Fitting a nanobody to a bacterial DUF1795 domain, one mutant at a time

The target, a bacterial DUF1795 domain-containing protein: MQRKKMFTKNKNKKAPLPGGTILLNKLFEMKLPPDWTDQSIYRFEGPEEDGIRHNIYLNIEHNVESGDIIEYAQKNMNAVAQELQGYEELKQGQVTLTNGIPAFEVVYKWCPVEDREVYQRVVYVLIRHTGYILTATFSKKSWKTYGPVVNKILMSFSVPRFGER
The starting binder, a nanobody of 121 residues: QVQLVESGGGLVQAGGSLRLSCAASGYTFNINYMGWFRQAPGKEREGVAAMFWIEGETLYADSVKGRFTISRDKGKNTVYLQMDSLKPEDTATYYCAALVFSPSVLYKRQWGQGTQVTVSS

Predicted complex (target, then binder):
Amino acid sequence: MQRKKMFTKNKNKKAPLPGGTILLNKLFEMKLPPDWTDQSIYRFEGPEEDGIRHNIYLNIEHNVESGDIIEYAQKNMNAVAQELQGYEELKQGQVTLTNGIPAFEVVYKWCPVEDREVYQRVVYVLIRHTGYILTATFSKKSWKTYGPVVNKILMSFSVPRFGER
Amino acid sequence: QVQLVESGGGLVQAGGSLRLSCAASGYTFNINYMGWFRQAPGKEREGVAAMFWIEGETLYADSVKGRFTISRDKGKNTVYLQMDSLKPEDTATYYCAALVFSPSVLYKRQWGQGTQVTVSS
């Protein structure tokens, strides 16, 4: 993990390094037998607001059969919608991440309990046969106040060397 | 998968208290959310209390806020529902539920078998 003296002073000025970039593929390697599967889920945390700690989950699905990001995203979201009480889709569509990667976005709300809504923004990325699913969760209030900040984080997602394959 | 087992239901007079427990076992690493639902005869199943598992943040339906308290013991993978000032309207089957992440499906819900709570007037 790299640390640079110059960025300590610049943390509060939205410096782009190294506290704002995570390169997970450089942390470790482990050889697994062919009959083992990677079940990793990544979770990143932000500040607490309105009773909810801001977070992003990254799920990675291997061996995705579809080559179409819209089909992939909609099939996944249809399965998710069946599990969430009070589910209501607010928006969906294709987006382009900051680094040019095509992605698909779905925004919805649902009710963990009666009378309480949470909002979620999901970004799907499909590269070859690997699906990446980024999920951020908000309260109704924090959706408006912190949603744009989290959206910038989501839009910064990148897969190292995606253009080489 | 995750298995959920509820306990603590029973018969109680109005104004009384009960404490429900829900023990999670199996592959619990991926639990995102645990909560309590209830279903009275002739009514839809409704969520009454929930906890985002890692974060510890809690949510309550208006009908139970101030009377019910959800809590957890992470060491035992157990969530509790303390129900105080019970009313006849709280009579229902209470179900524990979890949302579990998986790489291929964003969320998958797991249900317990349910435990009956009956509040007599």

Both chains are numbered sequentially, so the nanobody numbers are not those of a standard antibody scheme. Every structure here was computed, and the changes in binding were a model's predictions, not laboratory observations.

The site on the target was mostly strand surface, with a helix along one edge. It offered greasy and aromatic residues (I41, I52, Y57, W110, P112, V118), arginines (R43, R53, R116) and acids (E83, E114, D115). In the starting model, the binder's CDR1 reached I41 with N30 and W110 and P112 with Y33. In CDR2, F52 lay on P112 and V118, E55 paired with R43, and L59 covered P112. CDR3 ran from I41 and Y57, under F101, to the helix residues V80 and E83, near L106, Y107 and R109.

The first mutant was L59D/L99M. In the template, L59 in CDR2 sat against P112, and L99 in CDR3 lay between L84 and W110. The binding call was a large predicted weakening relative to the template, which stayed as it was. The model gave no pose reliable enough to read new contacts from. Aspartate puts a charge where a greasy side chain had met proline, which probably hurt, but L99M was never separated from it.

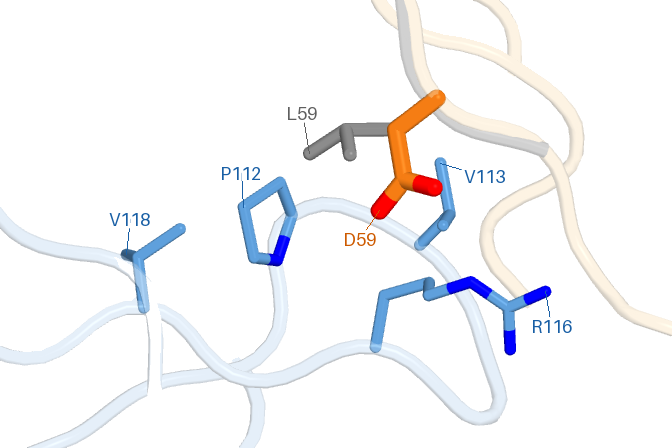
Close-up of L59D laid onto the earlier design's pose, old side chain gray, new one orange, and target residues P112, V113, R116 and V118 blue. Only one of the repeated predictions is pictured each time, with dashes for its possible hydrogen bonds; the text follows the consensus of the predictions, so the two can differ.

Next came E55Q/Y107F. E55 in CDR2 made a salt bridge with the target's R43 and a hydrogen bond to N55, while Y107 in CDR3 packed on V80 and L84 and hydrogen-bonded to Q120. This variant was predicted to lose a great deal of affinity, so the template was kept. Q55 now leaned on R53 instead, and F107 touched L84 and Q120 without the hydrogen bond. Glutamine has no charge to pair with R43, which is a likely part of the cost.

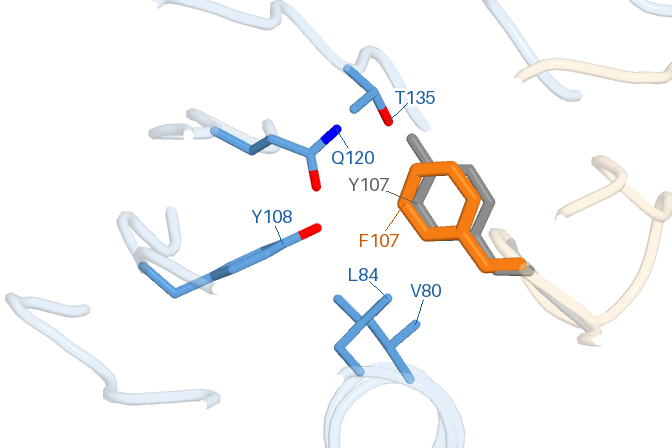
Close-up of Y107F with target residues V80, L84, Y108, Q120 and T135.

The third mutant, L99Q/F101W, changed two CDR3 residues. L99 packed on L84 and W110, and F101 on I41 and Y57. Honestly, it looked like a big step backward in the predictions, and the template stood. Again there was no trustworthy pose. Glutamine is a polar replacement in a greasy spot, so L99Q is a reasonable suspect, though the bulkier tryptophan could have contributed.

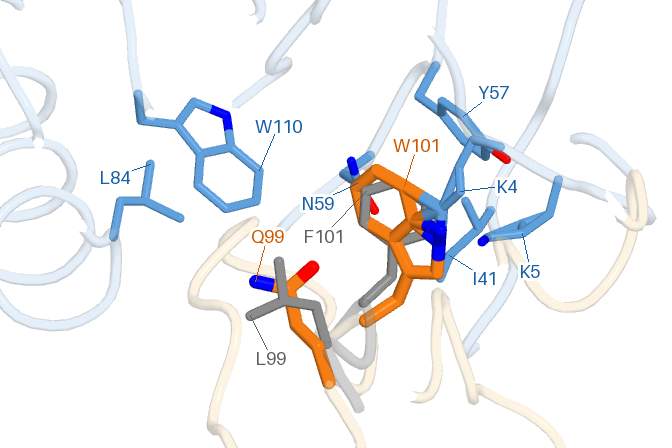
Close-up of F101W and L99Q with target residues K4, K5, I41, Y57, N59, L84 and W110.

Then F101L/R109I. F101 still covered I41 and Y57, and the side chain of R109 hydrogen-bonded to Q85 and to the backbone of E83. The binding call was weakened relative to the template, by a plain predicted margin, and nothing was carried forward. L101 kept Y57 but lost I41. I109 kept only the hydrogen bond made by its own backbone to E83. Isoleucine's side chain cannot hydrogen-bond, which probably accounts for some of the loss.

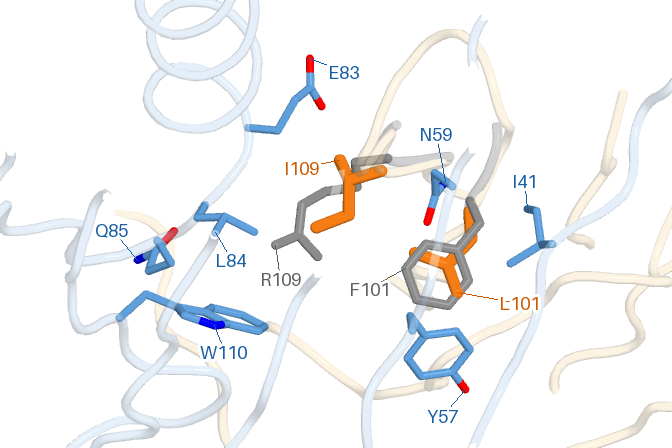
Close-up of R109I and F101L with target residues I41, Y57, N59, E83, L84, Q85 and W110.

A50M/K108L followed. A50 in CDR2 lay near P112 and V113, and K108 in CDR3 near E83, neither with much contact. The variant was predicted to keep roughly the template's affinity, so the template did not change. M50 now packed on P112, while L108 still made little of E83. The extra greasy contact evidently bought nothing that the model valued.

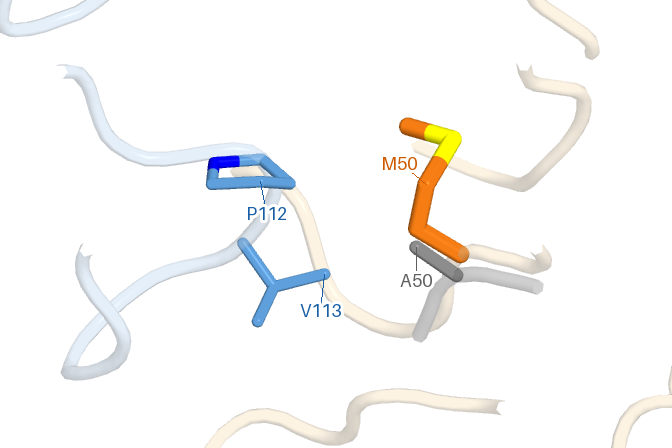
Close-up of A50M with target residues P112 and V113.

The next mutant was F52H/S102I. F52 in CDR2 packed on P112 and V118, and S102 in CDR3 sat loosely by I41 and N59. Honestly, this looked like a large predicted step backward, and it was dropped. With no dependable pose, the contacts cannot say which change did the damage. Histidine is smaller and more polar than phenylalanine, so it may have covered the greasy surface less well.

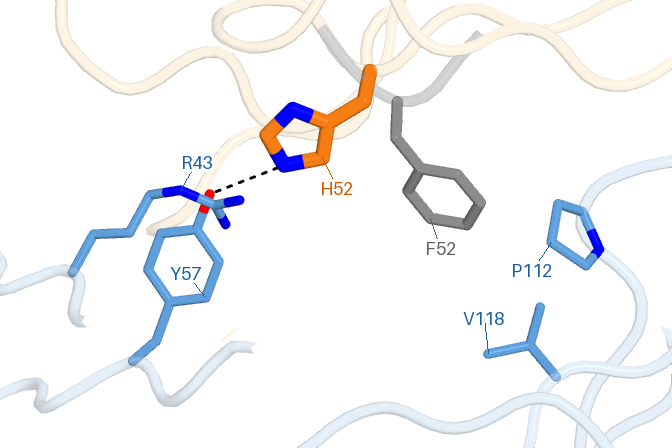
Close-up of F52H with target residues R43, Y57, P112 and V118.

F52 changed again in F52R/L106Y, this time alongside L106, a CDR3 residue resting on V80. The binding call was improved relative to the template, a plain predicted gain, and both changes were carried forward. R52 packed on I52, and its side chain hydrogen-bonded to the backbone of R53. Y106 lay on N76 and A79. Arginine can hydrogen-bond where phenylalanine could not, which may have helped, but the credit belongs to the pair.

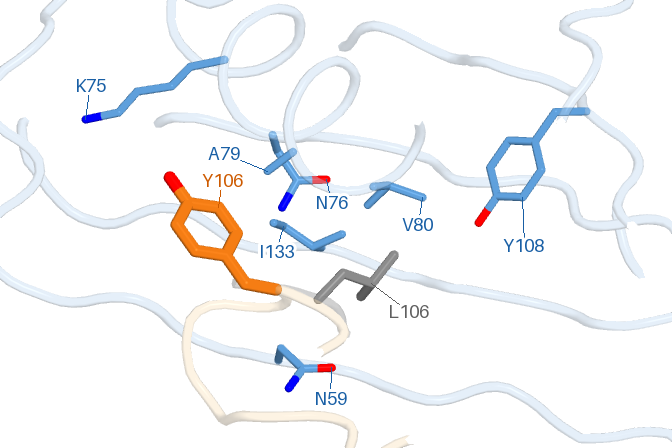
Close-up of L106Y with target residues N59, K75, N76, A79, V80, Y108 and I133.

On that new template came I54E/Y107H. I54 in CDR2 packed on R43. Y107 packed on V80, E83 and L84 and hydrogen-bonded to Q120. The variant was predicted to hold about the same affinity, and the template stayed. E54 still lay on R43, and H107 kept only V80. R109 regained its side-chain hydrogen bond to the backbone of E83, which may have offset part of what position 107 gave up.

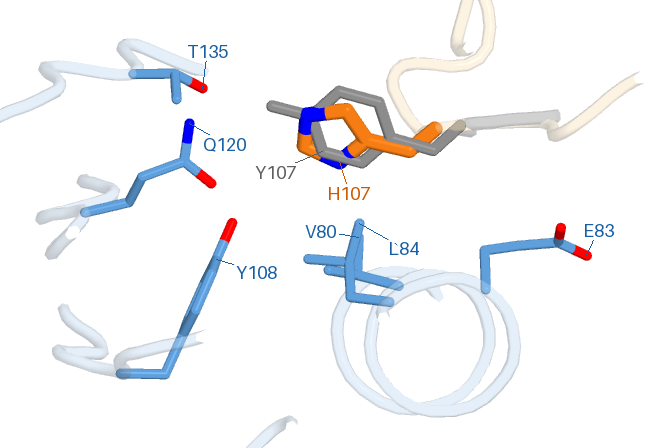
Close-up of Y107H with target residues V80, E83, L84, Y108, Q120 and T135.

L59Q/Y107T came next. L59 now packed on P112 and R116, and Y107 was as before. Honestly, the mutant looked like a step backward, a plain one by prediction, and it was not kept. Q59 held on to both of its neighbors, while T107 touched only V80. Polar glutamine is probably less at home against proline than leucine is, but the two changes were not separated.

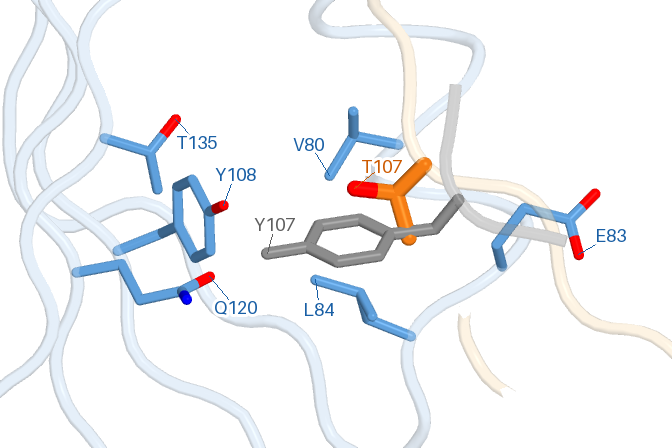
Close-up of Y107T with target residues V80, E83, L84, Y108, Q120 and T135.

R52N/Y107H put asparagine in place of the newly gained arginine, which had packed on I52 and bonded to the backbone of R53, and brought histidine back at 107. The binding call was far weaker than the template by prediction, so the template remained. No reliable pose emerged. Y107H had come out level beside I54E, so suspicion falls on R52N: asparagine is shorter and carries no charge.

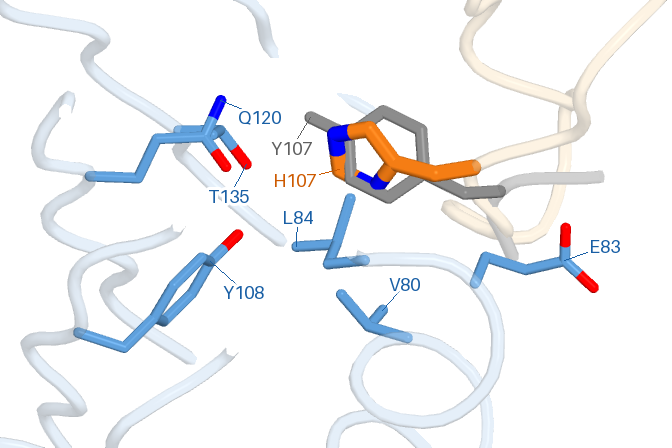
Close-up of Y107H with target residues V80, E83, L84, Y108, Q120 and T135.

In R52I/P103M, the same arginine became isoleucine, and P103 in CDR3, which packed on Q39 and I41, became methionine. The variant was predicted to lose a large amount of affinity, and the template held. The pose was again too uncertain to read. Isoleucine cannot replace arginine's hydrogen bond, which fits the result, although P103M may share the blame.

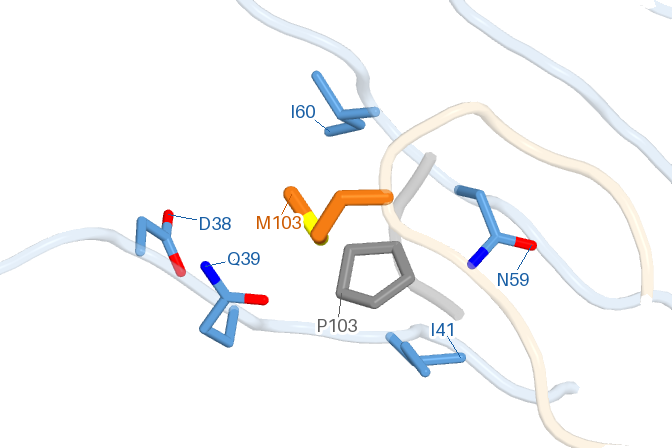
Close-up of P103M with target residues D38, Q39, I41, N59 and I60.

F101R/Y107H returned to CDR3. F101 now packed on Y57 and N59, and Y107 still held V80, E83, L84 and Q120. Honestly, it looked like a wash in the predictions, so the template was unchanged. R101 packed on I41 and Y57, and H107 on V80 and L84. An arginine's long carbon chain can lie against an aromatic ring, which may be why the swap was tolerated.

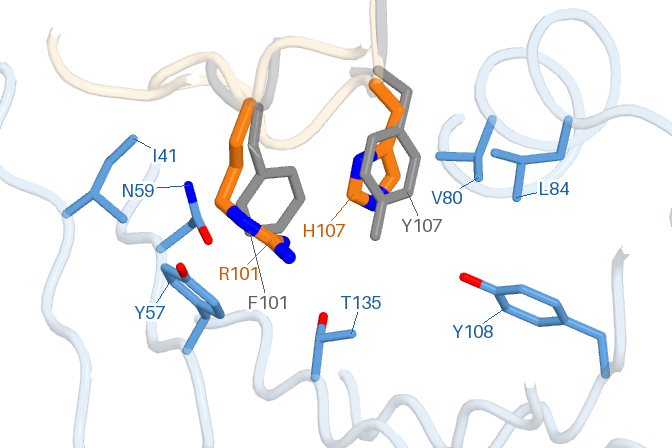
Close-up of Y107H and F101R with target residues I41, Y57, N59, V80, L84, Y108 and T135.

F101L/S102R altered two neighbors. F101 packed on Y57 and N59, and S102 made a backbone hydrogen bond to N59. The binding call was improved relative to the template, a plain predicted gain, and the pair was carried forward. L101 lay on I41 and Y57, and R102 kept the backbone bond. R109 also regained its side-chain bond to the backbone of E83. The contacts do not show a clear cause, since the side chain of R102 had no listed partner.

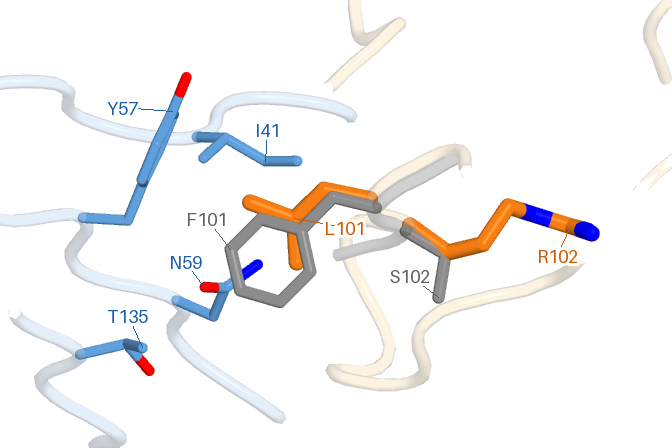
Close-up of F101L and S102R with target residues I41, Y57, N59 and T135.

N30W/N32Q moved to CDR1. N30 packed on I41, and N32 sat near Y57 with little contact. The variant was predicted to gain affinity, again by a plain margin, and it became the template. W30 spread over I41, R43 and Y57, while Q32 packed on Y57 and hydrogen-bonded to it. Tryptophan's broad aromatic surface suits that greasy, aromatic patch, a likely reason for the gain, with Q32 possibly helping.

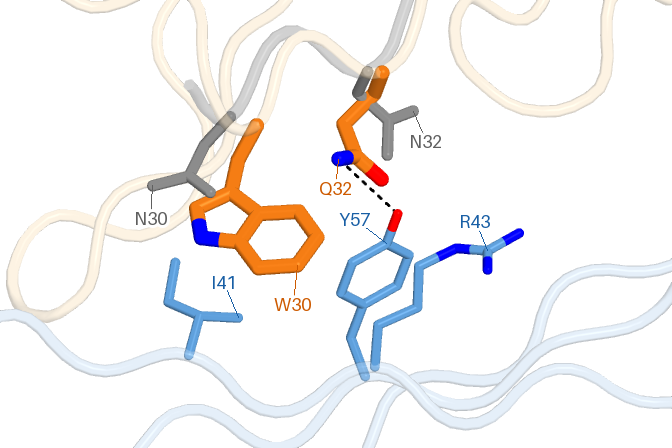
Close-up of N30W and N32Q with target residues I41, R43 and Y57.

P103R/Y107I was built on that. P103 packed on Q39 and I41 and made a backbone hydrogen bond to N59, and Y107 packed on V80 and L84 and bonded to Q120. Honestly, it looked like a step backward, plainly so by prediction, and the template stood. The side chain of R103 bonded to the backbone of D38 and I60, but I41 and N59 were lost. I107 had little contact left, and Q32 lost its bond to Y57. The new polar contacts probably did not repay those losses.

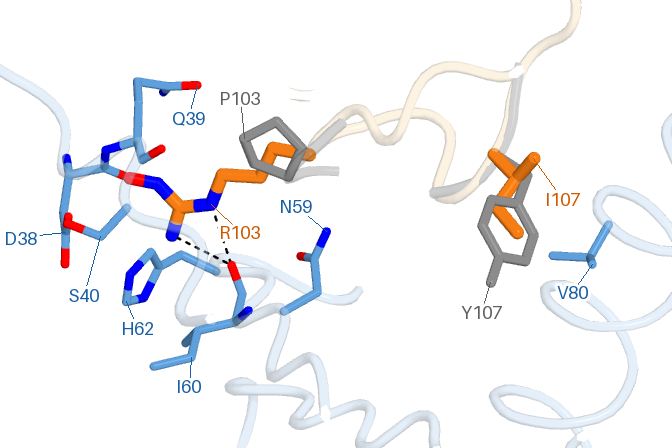
Close-up of P103R and Y107I with target residues D38, Q39, S40, N59, I60, H62 and V80.

That left the N30W/N32Q mutant as the best design overall, predicted to bind far better than the start. It also carries F52R, L106Y, F101L and S102R.

The final binder: QVQLVESGGGLVQAGGSLRLSCAASGYTFWIQYMGWFRQAPGKEREGVAAMRWIEGETLYADSVKGRFTISRDKGKNTVYLQMDSLKPEDTATYYCAALVLRPSVYYKRQWGQGTQVTVSS

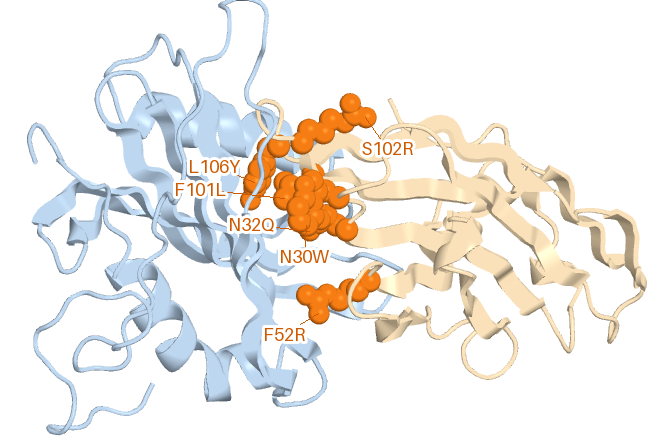
The whole final complex, target pale blue and binder pale orange, with the side chains that differ from the start shown as orange spheres.

So what does this target want? Around I41, R43 and Y57, the predictions favor a broad aromatic at 30, with a polar partner for Y57 at 32. Position 101, nearby, is forgiving: leucine appeared in both a losing and a winning pair, and arginine came out level. P103 is best left alone, though both of its replacements were tested beside other changes.

In CDR2, the predictions favor arginine at 52, where histidine, asparagine and isoleucine all appeared in pairs that fell far behind. They also favor an acid at 55 to pair with R43, and a greasy residue at 59 against P112, where a charge is the thing to avoid. L99, between L84 and W110, should probably stay leucine.

Along the helix edge, the predictions favor tyrosine at 106, which in the final model reaches V80, I133 and T135, and arginine at 109, whose side chain bonds to the backbone of E83. Tyrosine is the safe choice at 107. Histidine there came out level twice, while phenylalanine, threonine and isoleucine appeared only in losing pairs. Most of these changes were tested two at a time, so these are leanings to test, not rules.